Target, a procollagen-proline 4-dioxygenase: MINLAKPHMAKSSVVDSQTGKSVGSRVRTSSGMFLKRGKDKVIQTIEKRIADFAFIPVENGEGLQVLHYEVGQKYEPHYDYFLDEFNTKNGGQRIATVLMYLSDVEEGGETIFPAAKANFSSVPWYNDLSVCAKKGLSVKPKRGDALLFWSIRPDATLDPSSLHGGCPVIRGNKWSSTKWMHLEEYKV

Starting design, a 65-residue minibinder: MDESFRLRDRDGNELELEPGEPALFRLRFDVDIDDLPPAEAAAAREQRASIRRYSARLLRSARRR

A model of the two together, with the target as the first chain:
């Protein structure tokens, strides 16, 4: 997956929650690109596996985003769900996310859920976390692992506890891929 | 209001989360469940069943609105 993305990497943007427009940002400093849904057999296999786990049709998913974070790069906490009318026209609301770790990270680069109400300071691995990741419920990247999380609760309401971000990379490189899945068919 | 859910690996039943707990699952994307050691494969299948129940309830609720 990394080798497919490298030739097409560009500075990442963020979606302005009030206007729905993509803007360059200090809050998301990675580089990224999108792999077309169904691009090849490898991508199809991954996309089908995700759909099987999440019980959400492949057709409801955006193309896989591939992200690269170098030392010092981060992604400030954000929601995957939309509050505007523009980004939900195709496929409706984002309901679930699968975040795949494509590399190990020597230090930093954890995924943090700062709004989550959990006892995050008493876990055995707390002292292995970066300063950023110690501030909330967090997950250390491990190549081959993925996080599946929902932005919508089972009663169909928005879930503020899904607020998440990427802690700064302190040492190494972070490669990840994201599948955003919608309530309805996402037309490509 | 919000329904309580807990994040568990499990014995194949309901996933219960408290308000303010994200519905968050850690899984392997690079290996088929059937290729895992038997105990890990069984746990992964129970996790998948819980994920499917979450998605089914969510989709049912959203479609009623």
């Amino acid at each position: 997956m990394i080798n497919l993305a490298k030739p097409h990497m560009a500075k990442s943007s963020v979606v302005d929650s009030q206007t729905g427009k993509s803007v360059g940002s200090r809050v998301r400093t990675s580089s990224g690109m999108f792999l077309k849904r169904g691009k090849d057999k490898v991508i199809q296999t991954i996309e089908k596996r995700i759909a099987d786990f999440a019980f959400i049709p492949v057709e409801n998913g955006e193309g896989l985003q591939v992200l690269h974070y170098e030392v010092g790069q981060k992604y400030e906490p954000h929601y995957d769900y939309f509050l505007d009318e523009f980004n939900t026209k195709n496929g409706g609301q984002r309901i679930a996310t699968v975040l795949m770790y494509l590399s190990d990270v020597e230090e930093g680069g954890e995924t943090i859920f700062p709004a989550a109400k959990a006892n995050f300071s008493s876990v055995p691995w707390y002292n292995d976390l970066s300063v950023c990741a110690k501030k909330g419920l967090s997950v250390k990247p491990k190549r081959g692992d993925a996080l599946l999380f929902w932005s919508i609760r089972p009663d169909a309401t928005l879930d503020p506890s899904s607020l998440h971000g990427g802690c700064p990379v302190i040492r190494g490189n972070k490669w990840s891929s994201t599948k955003w899945m919608h309530l309805e068919e996402y037309k490509v | 209001m919000d329904e309580s859910f807990r994040l568990r690996d499990r014995d194949g039943n309901e996933l219960e989360l408290e308000p303010g707990e994200p519905a968050l699952f850690r899984l392997r994307f690079d290996v088929d469940i059937d290729d895992l050691p038997p105990a890990e494969a069984a746990a992964a299948r129970e996790q998948r069943a819980s994920i499917r129940r979450y998605s089914a309830r969510l989709l049912r609720s959203a479609r009623r609105r």

In the starting model, binder residues 23 to 27 paired with the target strand bearing Ala146, Leu148 and Trp150. The binder's helix lay across target Phe53, Phe55 and the loop from Ile152 to Asp155. All structures and binding effects here were computed and would need experimental confirmation. Each mutant was built from and compared with the current lead, initially the starting design.

Glu3 to Lys with Leu24 to Asn yielded a binder predicted to grip the target less firmly. Leu24 had rested against target Phe113, Leu147 and Phe149, whereas Asn only grazed Leu147, and the binder shifted. Position 3 had little contact either way, so the loss of hydrophobic packing was the likelier cause.

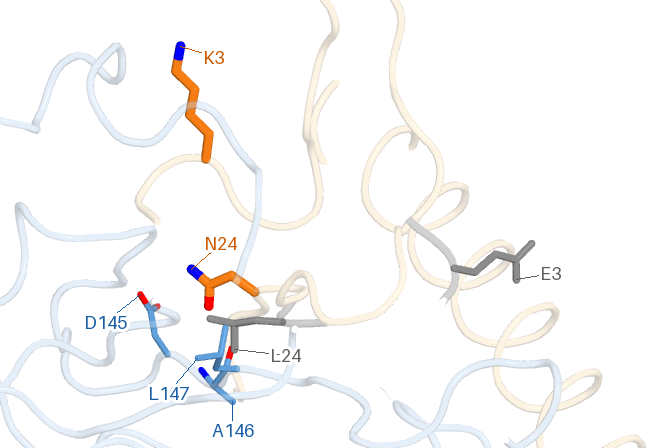
Leu24 to Asn and Glu3 to Lys, with the old binder overlaid on the new pose, old side chains gray, new ones orange, and target Asp145, Ala146 and Leu147 blue. Only one of the repeated predictions is pictured each time, with dashes for its possible hydrogen bonds; the discussion ignores those that don't recur across predictions.

Once Phe5 to Val and Arg52 to Ala were in the sequence, predicted affinity was about unchanged, and neither was kept. Position 5 lost target Pro154, while Ala52 still reached target Phe55. New contacts elsewhere with target Trp125 may have offset the losses.

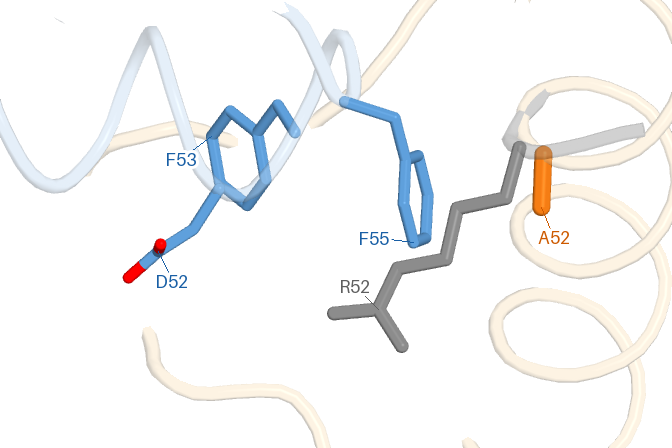
Arg52 to Ala, with target Asp52, Phe53 and Phe55.

For predicted binding, Pro22 to Ile with Ser55 to Arg was beneficial, and this mutant became the current lead. Ile22 stayed against target Phe113, Ala116 and Ser161. Arg55 hydrogen-bonded to the target backbone at Phe55 instead of Ala54 and reached Trp150, as a long side chain with a polar tip can. The two contributions could not be separated.

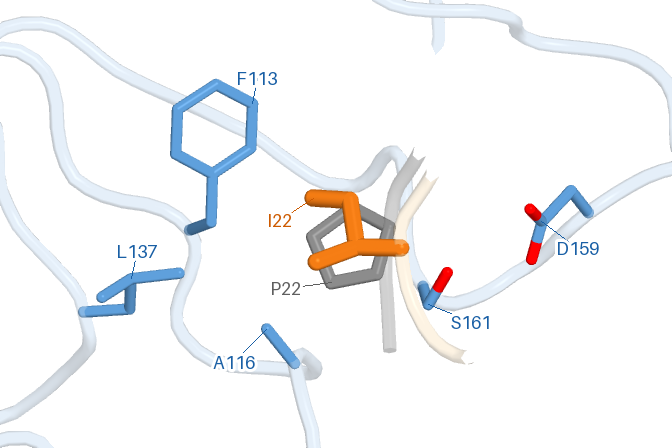
Pro22 to Ile, with target Phe113, Ala116 and Ser161.

For Asp32 to Glu with Tyr54 to Glu, the computed call was far worse. Glu32 preserved the salt bridge to target Arg49. Glu54 retained target Trp150 but lost the ring's packing against Arg153 and Pro154 and its hydrogen bond to the Ile152 backbone, which probably explained the drop.

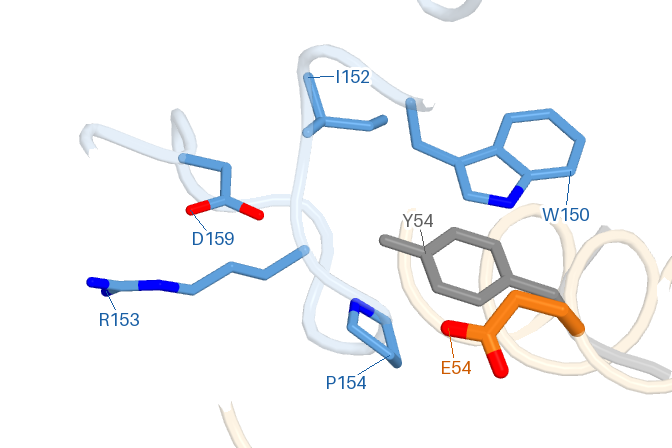
Tyr54 to Glu, with target Trp150, Ile152, Arg153 and Pro154.

Modelled binding after Tyr54 to Trp alone deteriorated. The larger ring covered target Trp150, Ile152, Arg153 and Pro154 but made no hydrogen bond to Ile152. Aromatic bulk apparently could not replace the tyrosine hydroxyl.

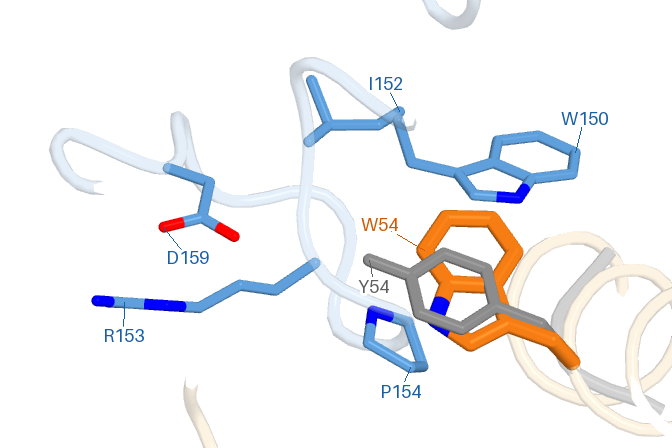
Tyr54 to Trp, with target Trp150, Ile152, Arg153 and Pro154.

The mutant combining Arg26 to Phe and Ile33 to Tyr, modelled with the target, seemed a weaker binder. Phe26 settled against target Val139 and Leu147, and Tyr33 kept target Phe53. However, binder Phe29 lost packing against target Tyr101, Leu102 and Gly144, which may have outweighed the gain.

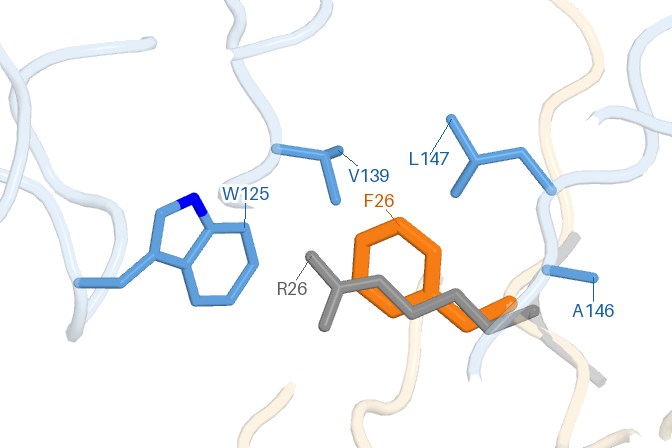
Arg26 to Phe, with target Val139 and Leu147.

Ala39 to Glu with Ser61 to Ala yielded a binder expected to hold the target more firmly, and both edits were carried forward. Position 39 had no lasting target contact before or after. Ala61 gave up a hydrogen bond to the target Pro154 backbone and lay against Asp155 and Ala156, while binder Glu21 gained a hydrogen bond to target Arg153. These small changes did not clearly explain the improvement.

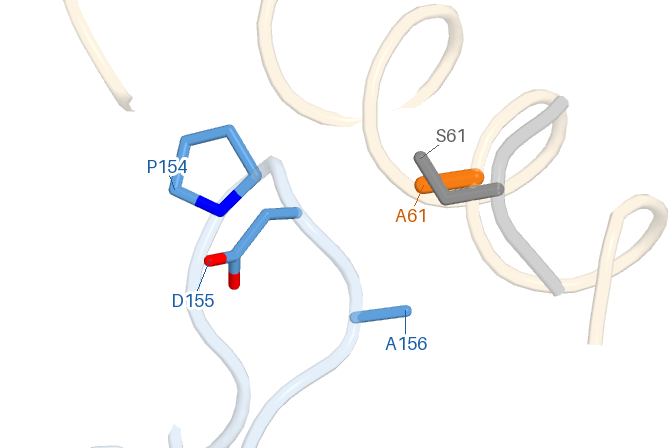
Ser61 to Ala, with target Pro154, Asp155 and Ala156.

With Glu21 to Lys and Leu24 to Phe in place, computed affinity was lower. Lys21 lost the backbone hydrogen bond to target Arg153 and only brushed its surroundings, including the like-charged target Lys117. Phe24 added target Val139 and Leu147, so broader hydrophobic contact was not enough to carry the pair.

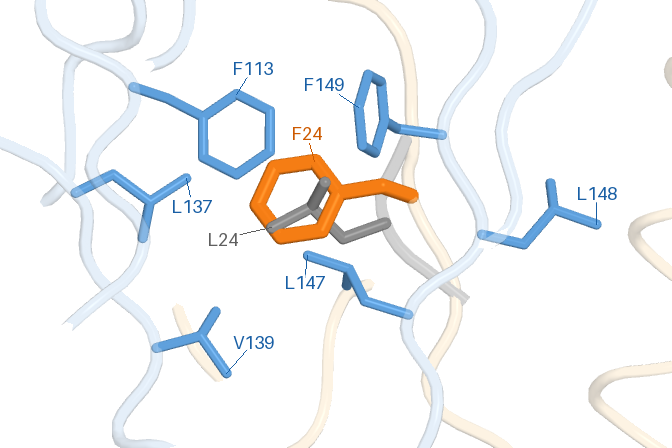
Leu24 to Phe, with target Phe113, Val139, Leu147 and Phe149.

Glu21 to Ser was beneficial for modelled binding and entered the current lead. In place of the bond to target Arg153, serine nestled against target Lys117 and hydrogen-bonded to its backbone, suggesting that a small hydroxyl side chain suited this loop. Elsewhere, binder Asp9 and Arg10 gained contact with target Trp125 and Lys142, respectively.

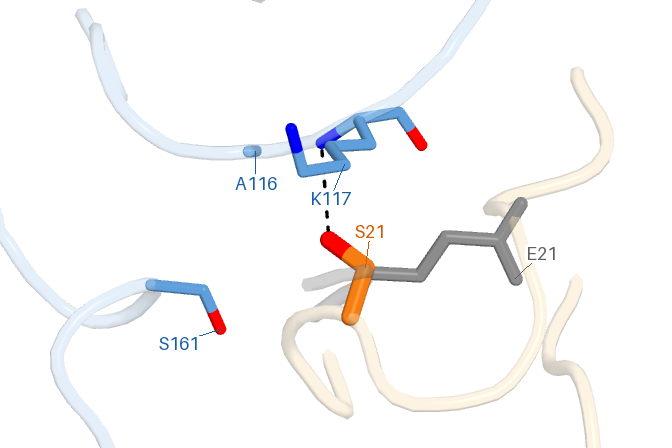
Glu21 to Ser, with target Ala116, Lys117 and Ser161.

For Asn13 to Glu with Asp32 to Tyr, the prediction was worse. Position 13 still touched target Pro124. Tyr32 lay against target Arg49 but, being uncharged, could not keep the salt bridge, a plausible source of the loss.

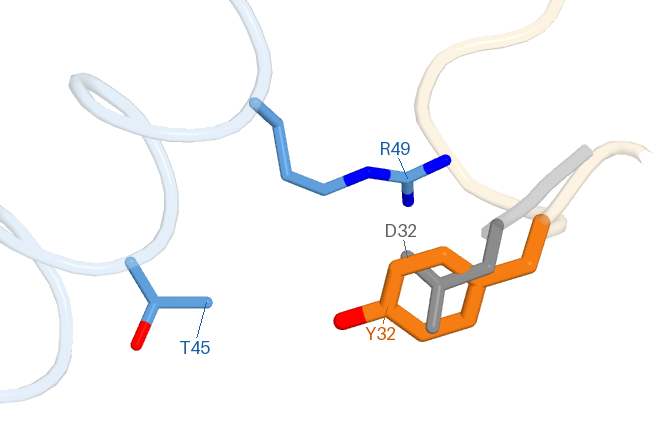
Asp32 to Tyr, with target Thr45 and Arg49.

After Tyr54 to Trp was repeated on the updated lead, predicted binding again deteriorated. The hydrogen bond to target Ile152 disappeared once more, and this time the ring met only target Trp150 and Pro154.

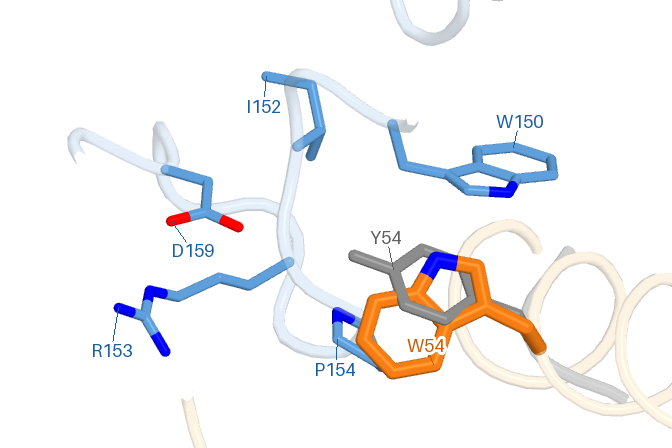
Tyr54 to Trp, with target Trp150, Ile152 and Pro154.

The Ile51 to Thr mutant, modelled in the complex, seemed to bind about as well and was not retained. Isoleucine had touched target Phe53 and Ala54, whereas threonine touched Phe53 and Leu148 and hydrogen-bonded to the Phe53 backbone. That bond may have balanced packing lost at binder Ile33 and Tyr54.

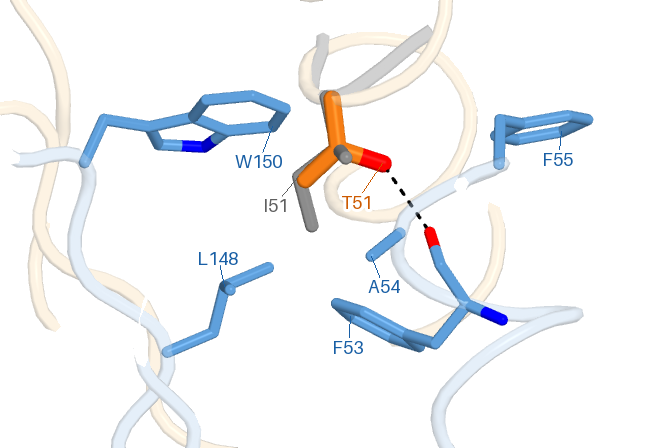
Ile51 to Thr, with target Phe53, Ala54 and Leu148.

Arg10 to Gln with Ile33 to Gln gave a binder with a looser predicted grip. Gln10 stayed beside target Lys142 but lost arginine's salt bridge to Asp145 and hydrogen bond to the Arg143 backbone. Gln33 still met target Phe53, though with a more polar side chain. Either edit could have contributed.

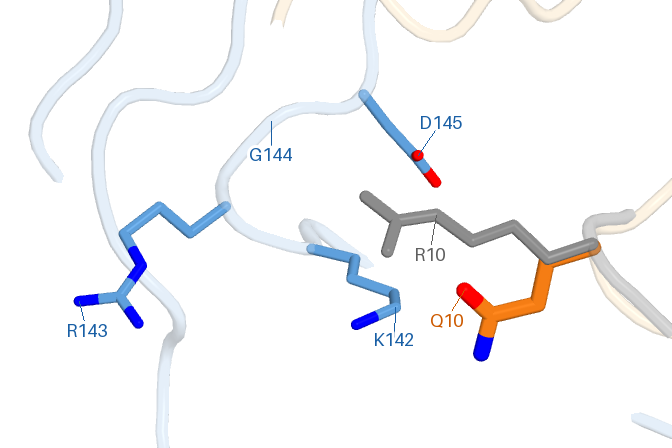
Arg10 to Gln, with target Lys142, Arg143 and Asp145.

Once Ile22 to Pro and Arg55 to Ser restored the original residues, expected affinity was lower. Pro22 lost packing against target Phe113, Phe149 and Ser162, along with a backbone hydrogen bond to Ser161. Ser55 kept the bond to the target Phe55 backbone but no longer packed against Phe55 or Trp150. This supported the pair's value without separating its members.

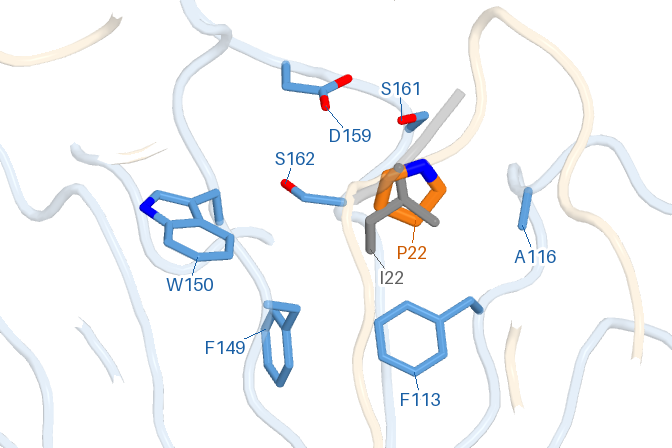
Ile22 to Pro, with target Phe113, Phe149, Ser161 and Ser162.

For computed binding, Arg10 to Lys with Arg48 to His was detrimental. Lys10 kept the charge but held no stable target contact, suggesting that arginine's reach and forked hydrogen-bonding tip mattered. His48 remained against target Phe53 and Phe55 but lost the hydrogen bond to the Asp52 backbone, another possible cost.

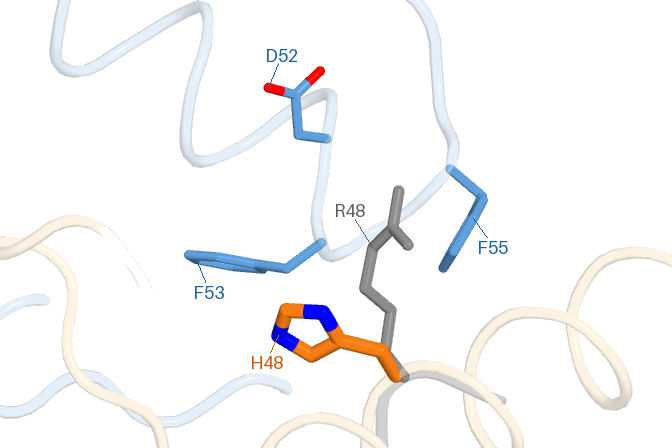
Arg48 to His, with target Asp52, Phe53 and Phe55.

For Arg10 to Leu with Glu16 to Ala, the modelled call was far worse. Leu10 placed a hydrocarbon against charged target Lys142 and Asp145, with no salt bridge or hydrogen bond. Glu16 had only skimmed target Ala118, but nearby binder Asn13 and Leu15 also lost contacts, so position 10 may not have been the sole cause.

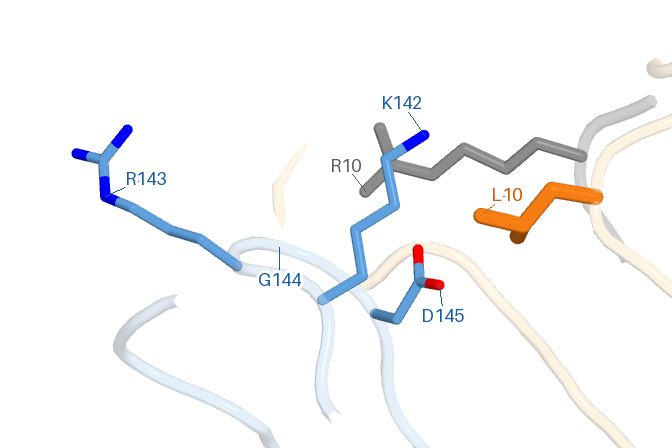
Arg10 to Leu, with target Lys142, Arg143 and Asp145.

Predicted binding after Phe29 to His with Arg55 to Ile declined. His29 kept its backbone hydrogen bonds but traded packing against target Tyr101 and Leu102 for a bond to the Tyr101 backbone. Ile55 touched target Ile56 and Trp150 but lost both the packing and the hydrogen bond at Phe55. Either loss could have been responsible.

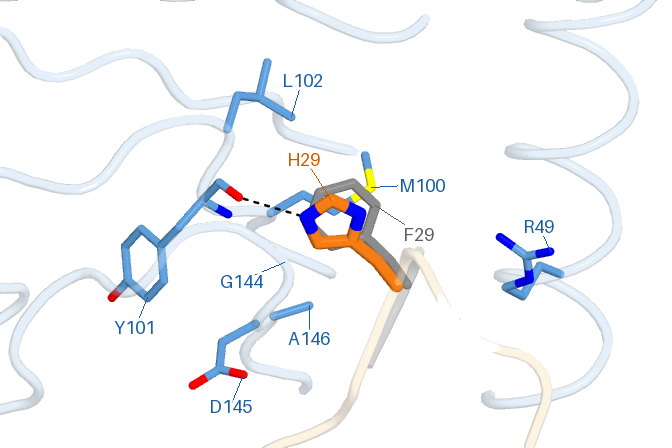
Phe29 to His, with target Met100, Tyr101, Leu102 and Gly144.

The best design carried Glu21 to Ser, Pro22 to Ile, Ala39 to Glu, Ser55 to Arg and Ser61 to Ala, and was predicted to bind far better than the start, with a confidently modelled interface.

Final sequence: MDESFRLRDRDGNELELEPGSIALFRLRFDVDIDDLPPEEAAAAREQRASIRRYRARLLRAARRR

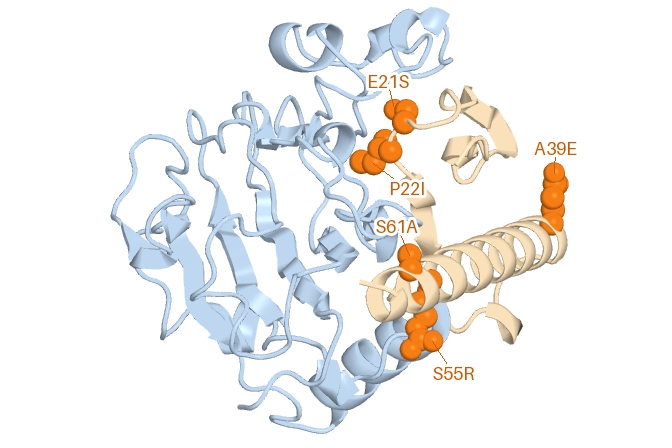
The final complex, with the target pale blue, the binder pale orange, and side chains that differ from the start as orange spheres.

Overall, the predictions favored a binder strand paired with the target from Ala146 to Trp150, with hydrophobic Ile22 and Leu24 against target Phe113 and Phe149, and Phe29 against target Met100 to Leu102. Single edits gave the clearest evidence, favoring tyrosine at binder position 54 and serine at 21, each offering a hydroxyl to the target backbone. Paired edits pointed less directly to binder Arg10 facing target Asp145, an acidic residue at 32 facing target Arg49, and arginines at 48 and 55 that lay on target aromatic residues while bonding to nearby backbone. Binder Glu39 and Ala61 were favored as a pair for unclear reasons, and positions 51 and 52 tolerated smaller side chains. The predictions argued against making the hydrophobic positions 24, 29 and 33 polar, giving up salt bridges, or adding aromatic bulk at the expense of a hydrogen bond.